# Nanobody variants against a RelE/StbE family toxin

The target is a type II toxin-antitoxin system mRNA interferase toxin of the RelE/StbE family, from Bacteria candidate phyla.

Target sequence: MMNIRFHKNFEKQYKKLKKREQKKVQERLELFLKNPFNSQLNNHSLKGRYTDYRSINITGDLRAIYKFISEEECIFVVVDSHSNLYS

Starting nanobody, numbered sequentially: QLQLVESGGGLVQAGGSLRLSCTASGFVLIMGWFRQGPGKEREFVASISWSSGSTYYADSVKGRFTISRDNAKNTLYLQMNSLKSEDTAVYYCATGNSDEALRGPIRGYLYWGKGTRVTVSS

The predicted pose of the binder on its target:
């Protein structure tokens, strides 16, 4: 059973998204709750400045970044465009 | 961090109606209502997925209670109709960020409000 926490930065970035994007974030995080490794999420580890973090796809461009804080708990810290994350 | 504030409780006659509200201060995925009657354990009432709006109800309230949400106000509601004396309880708003929370098990709920009292008189 996976429990999800949200960093204040994630909440701040979420609030700036368009309503359509906000709806997609909620849909993808509910999918994550059911199966974090569902292929639609493209759940994968990150490198460089995001070492120890993982990414899931929200839309073709939007990503959500998270890390495990225990075997059963993770924290989402960022939701932002692919280009902003890797620039 | 996350705060849940219930309102709308009160005294009502059997057969009457009440509407409960719960405002959440942060991001939520699944929200639910629980209640605790005198001398009883806290029990599941209803839940809703914040994204899809999918709902789940305890058998004892099906057809009488309606759970809903207003995403813009980040507010959860419980419309309670055809109230019975056995509905007398403290009603709690709760949020869960796990898959099992939607089906109602109390262990799936991490954050709780302080509750609002509903008393149904005969």
């Amino acid at each position: 059973m996976m429990n999800i926490r949200f960093h204040k930065n994630f909440e701040k970035q979420y609030k700036k998204l368009k309503k359509r994007e906000q709806k997609k974030v909620q849909e993808r995080l509910e999918l994550f709750l059911k199966n974090p490794f569902n292929s639609q999420l493209n759940n994968h580890s990150l490198k460089g400045r995001y070492t120890d973090y993982r990414s899931i796809n929200i839309t073709g461009d939007l990503r959500a970044i998270y890390k495990f804080i225990s075997e059963e708990e993770c924290i989402f810290v960022v939701v932002d465009s692919h280009s902003n994350l890797y620039s | 961090q996350l705060q849940l504030v219930e309102s709308g409780g009160g005294l009502v006659q059997a057969g009457g109606s009440l509407r409960l509200s719960c405002t959440a201060s942060g991001f939520v995925l699944i929200m639910g209502w629980f209640r605790q009657g005198p001398g009883k354990e806290r029990e599941f009432v209803a839940s809703i997925s914040w994204s899809s709006g999918s709902t789940y109800y305890a058998d004892s309230v099906k057809g009488r209670f309606t759970i809903s949400r207003d995403n813009a106000k980040n507010t959860l509601y419980l419309q309670m109709n055809s109230l019975k004396s056995e509905d007398t309880a403290v009603y709690y708003c709760a949020t869960g960020n796990s898959d099992e929370a939607l089906r109602g098990p109390i262990r799936g709920y991490l954050y709780w409000g302080k509750g609002t009292r509903v008393t149904v008189s005969s």

All structures and binding effects here are model predictions, and experiments might show something different.

1. Does F27T make the starting nanobody a better binder? No, predicted binding is about the same, so the start remains the current lead. Binder F27 lies against a largely hydrophobic patch of target F6, F10, E11, Y14, V25, Q26 and L29. Threonine keeps only the F6 contact and a backbone hydrogen bond to E11, but adds another hydrogen bond to E11, which may offset the lost packing.

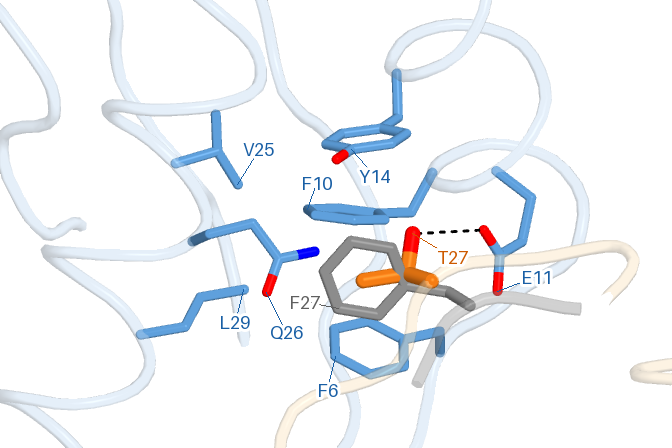
F27T beside target F6, E11 and Y14, with the old side chain gray, the new one orange and target residues blue. Each close-up shows one of several predicted models, with close polar atoms joined by dashes; only those that persist from model to model count as bonds in the text.

2. How does E100L affect the bound state? Its predicted stability is essentially unaltered, and the change is dropped. Either side chain rests against target M1, at the chain's end, where extra hydrophobicity seems to offer little.

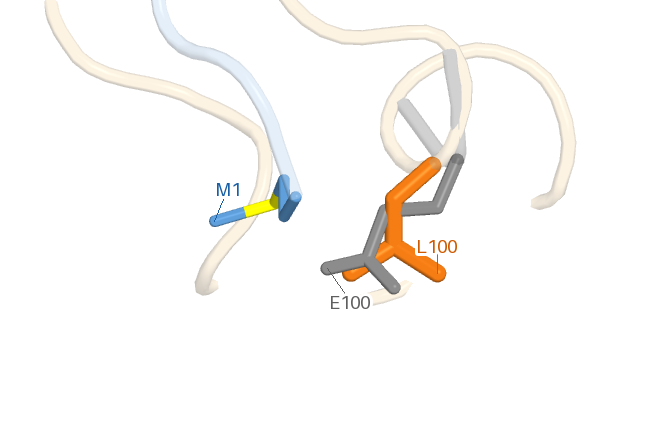
E100L beside target M1.

3. Is the candidate with F27Y, S51T and S98I predicted to be the better binder? No, it is predicted far worse. In the current lead, F27 covers the hydrophobic patch, S51 meets target Q26 and E30, and S98 grazes the target's N-terminus and L33. The candidate cannot be placed reliably, so contacts cannot show which change is responsible.

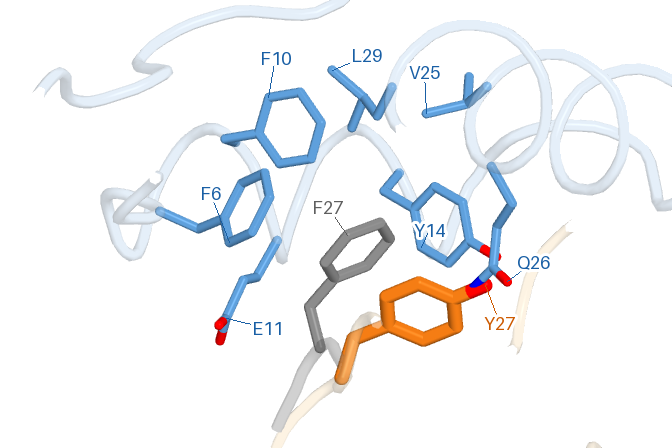
F27Y, laid onto the earlier design's pose, among target F6, Y14 and L29.

4. Is F27L a good idea or a bad idea for binding? A good one: predicted affinity rises greatly, and this candidate becomes the current lead. Leucine keeps target F6, Y14 and L29 while giving up F10, E11, V25 and Q26, and binder L29 loses target F6. A compact aliphatic side chain probably fits this patch more comfortably than a ring, even though it touches less.

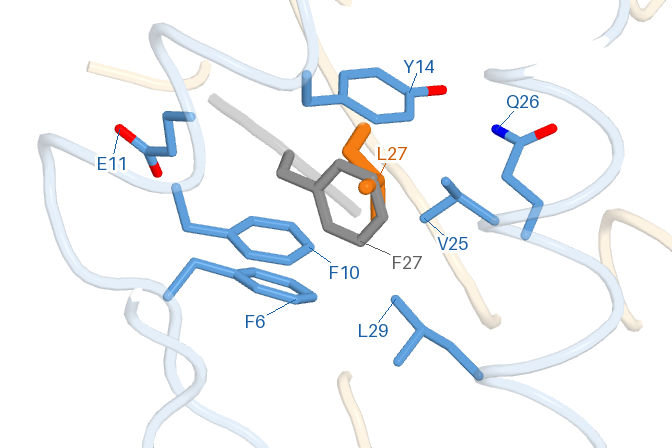
F27L among target F6, F10, Y14 and L29.

5. Would L27Y, W50Q and D99K together improve on the current lead? No, they are predicted to be a large step backward. Beforehand, binder L27 sits in the patch, W50 makes a backbone hydrogen bond to target E30, and D99 touches target L33. No dependable arrangement emerges afterwards. Tyrosine's bulk is a suspect, but its effect is not isolated.

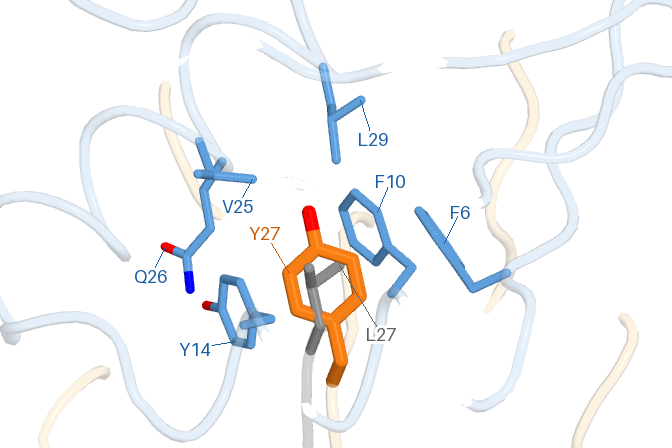
L27Y among target F6, Y14 and L29.

6. Does S54T make this nanobody a better binder? No, it is predicted to be no different, and the current lead stands. Neither serine nor threonine holds a lasting contact with the target, so the added methyl group presumably has nothing to act on.

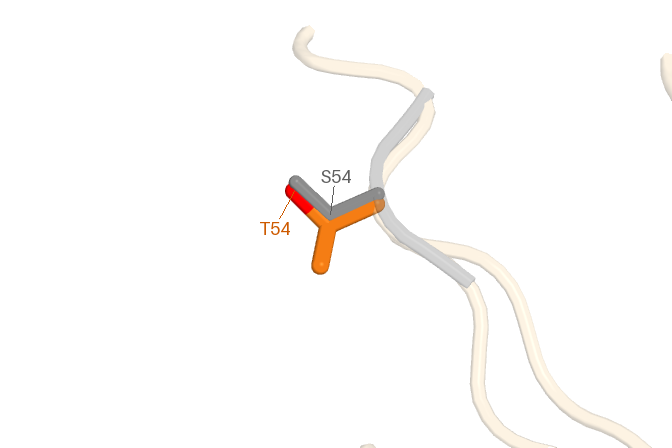
S54T, with no target residue near enough to draw.

7. What is the impact of P105R on the bound state? Its modelled stability is about the same, so proline stays. Neither residue engages the target steadily. Elsewhere, binder S49 loses its hydrogen bond to target E30 and binder D99 leaves target L33, without evident cost.

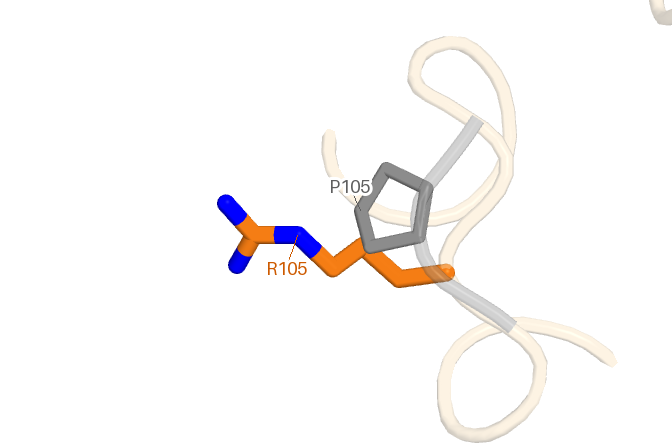
P105R, with no target residue close enough to show.

8. Is the candidate with W50Y, S52Y and N97E predicted to bind better? No, far worse. The current lead's W50 and S52 make backbone hydrogen bonds to target E30, while its N97 pairs backbone to backbone with target I4, in a strand, and also hydrogen-bonds to that backbone through its side chain. Glutamate lacks asparagine's amide donor, which could matter, but with three changes and no trustworthy placement the cause stays open.

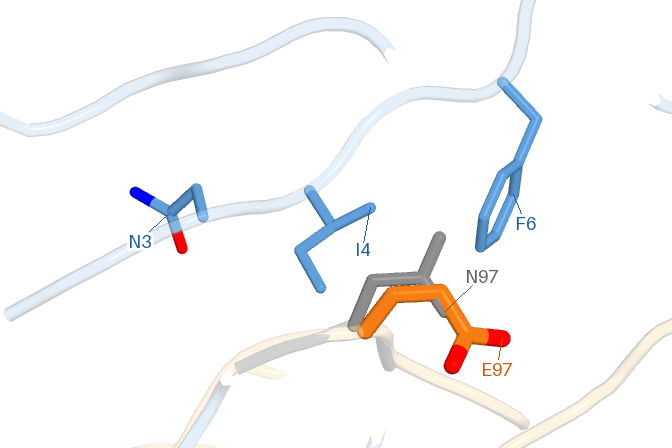
N97E beside target N3, I4 and F6.

9. Are L27F, I30A and D99E a good idea or a bad idea? A bad one: predicted binding drops sharply. Binder F27 regains its broad footprint, position 30 has no steady contact either way, and position 99 trades target L33 for M1. Binder N97 gains target F6, but W50 loses its bond to target E30 and S51 its packing against target E27 and E30. The ring may shift the nanobody against that helix, though the other changes could contribute.

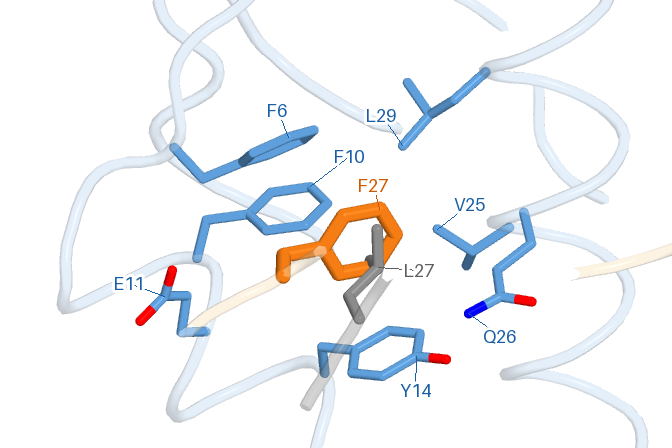
L27F among target F6, Y14, V25 and Q26.

10. Is S51K expected to improve on the current lead? No, it is a predicted step backward. Lysine keeps serine's contacts with target E27 and E30, including the backbone hydrogen bond, but loses Q26, while binder S98 gains a hydrogen bond to target N3. No salt bridge appears despite the acidic neighbours, suggesting that small size matters more here than complementary charge.

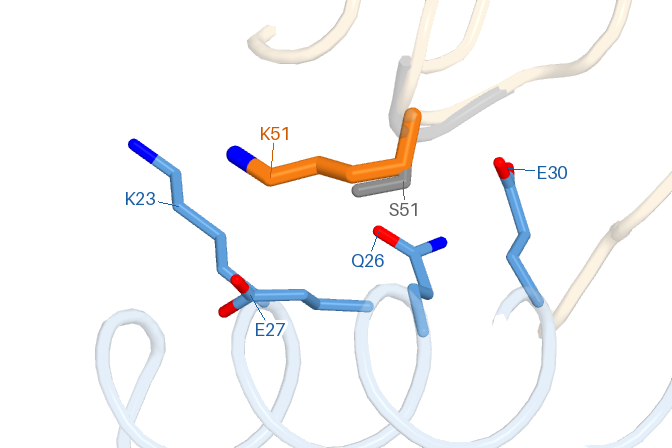
S51K beside target K23, Q26, E27 and E30.

11. Does S49R make a better binder? Yes, it is predicted to, and this candidate becomes the current lead. Serine's hydrogen bond to target E30 gives way to arginine lying against E30 and K34. Binder S52 gains a hydrogen bond to target E30, while W50 loses its own and S51 leaves target Q26. The new contacts apparently outweigh these losses and the like charge of target K34.

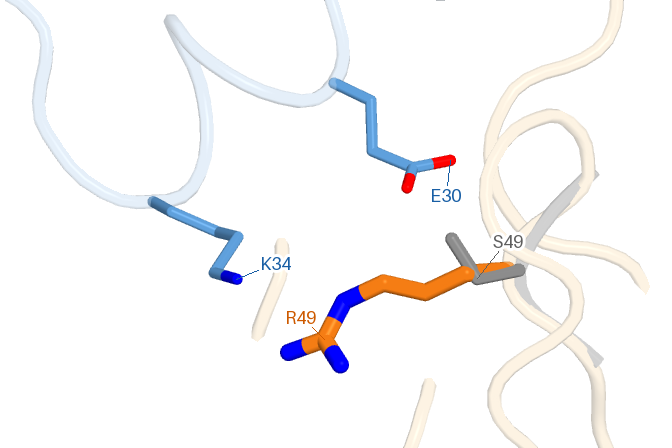
S49R beside target E30 and K34.

12. How do W50S, D99R and L110Y affect the bound state? It is predicted to be strongly destabilised. Binder S50 gains a backbone hydrogen bond to target E30, R99 exchanges target L33 for backbone pairing with M2, and Y110 reaches target N3. However, binder L27 loses target L29, and both R49's packing and S52's backbone bond to target E30 disappear. The additions may disturb more valuable contacts, but no single change can be blamed.

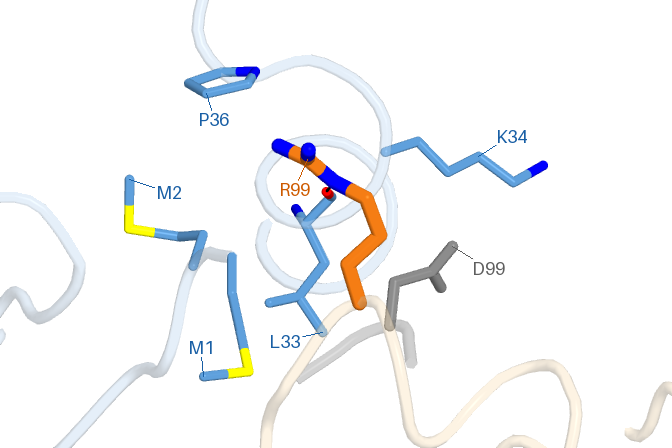
D99R beside target M1, M2, L33 and K34.

13. Is the candidate with L27A, S52N and D99E predicted to be the better binder? No, it is predicted much worse. Alanine keeps target F6 and Y14 but falls short of L29, binder N52 loses serine's hydrogen bonds to target E30, and binder E99 moves from target L33 to K34. Gains elsewhere, including a salt bridge from binder R49 to target E30, seem unable to repay the combined losses.

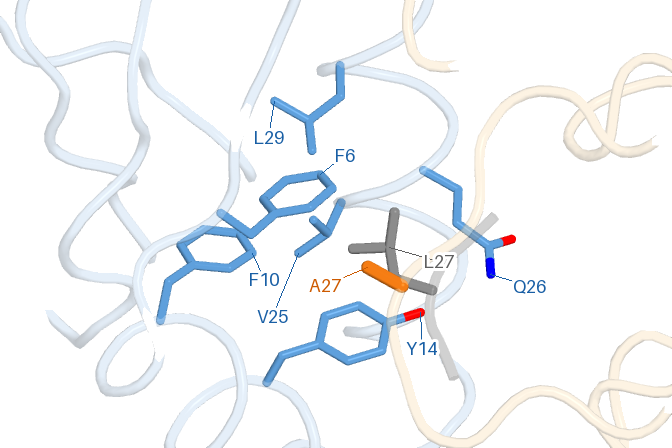
L27A among target F6, Y14 and L29.

14. Are R49S, S54T and D99L good or bad for binding? Good: predicted affinity rises, and all three enter the current lead. Binder S49 recovers its hydrogen bond to target E30, and T54 has no steady contact. Binder L99 touches target M1, L33 and K34, where aspartate met only L33, although binder L29 loses target L33. Leucine against these nonpolar side chains and lysine's aliphatic stem is a plausible source of the gain, but D99L is never tested alone.

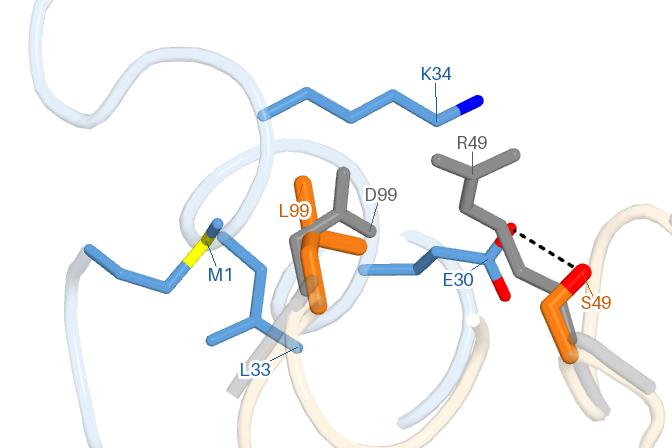
D99L and R49S beside target M1, E30, L33 and K34.

15. Would L27F be an improvement on the current lead? No, it is a large predicted step backward. Phenylalanine adds target V25, Q26 and L29 to leucine's contacts with F6 and Y14, but binder V28 loses its backbone hydrogen bond to target Q26. Since this change comes alone, it supports the inference that the ring crowds the site.

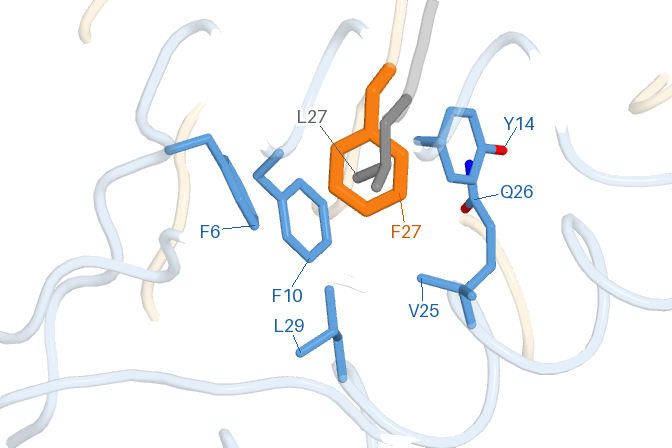
L27F among target F6, Y14, V25, Q26 and L29.

16. Do L27F, S49T and S52L make a better binder? No, a far worse one is predicted. The ring adds target Q26 and L29, while binder T49 and L52 give up the serines' side-chain hydrogen bonds to target E30. Binder W50 and S51 regain contacts with that helix to no avail. L27F alone is already very costly, so the share of the other changes is unclear.

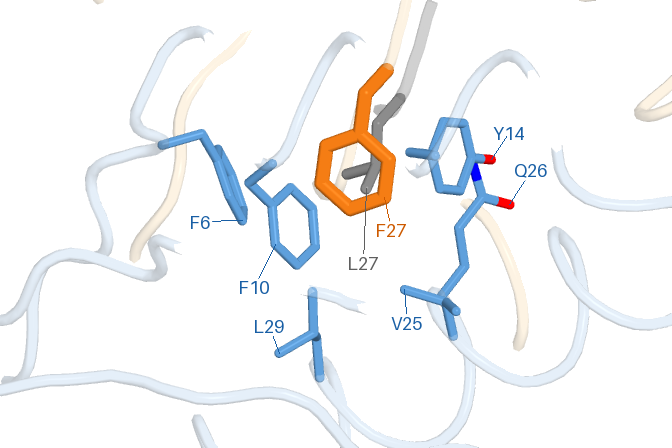
L27F among target F6, Y14, Q26 and L29.

The best design overall is candidate 14, which differs from the start by F27L, S54T and D99L. It is predicted to bind far better than the start, through a confidently modelled interface.

Final sequence: QLQLVESGGGLVQAGGSLRLSCTASGLVLIMGWFRQGPGKEREFVASISWSSGTTYYADSVKGRFTISRDNAKNTLYLQMNSLKSEDTAVYYCATGNSLEALRGPIRGYLYWGKGTRVTVSS

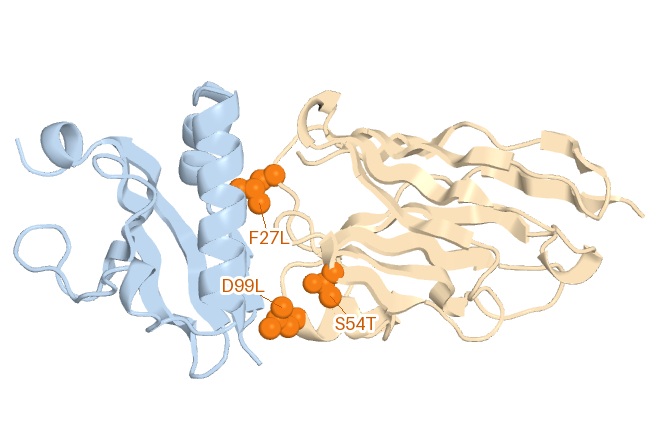
The whole final complex, with the target pale blue, the binder pale orange and side chains that differ from the start as orange spheres.

Against this target, the predictions most clearly favor a medium-sized aliphatic side chain at binder position 27, facing target F6 and Y14, with binder L29 alongside on target F6 and L29. Leucine also appears suitable at binder position 99, against target M1, L33 and K34, although that evidence comes from a combination. Around target E30, the favored design uses small hydrogen-bonding serines at binder positions 49, 51 and 52, with arginine also workable at 49. It retains the backbone bonds from binder N97 to target I4 and from binder V28 to target Q26.

The predictions disfavor phenylalanine at binder position 27 and lysine at 51. Tyrosine or alanine at 27, and glutamate, lysine or arginine at 99, occur only in poorly ranked combinations and deserve caution. Single changes at 54, 100 and 105 make little difference. A side chain's fit appears to matter more than how much of the target it touches.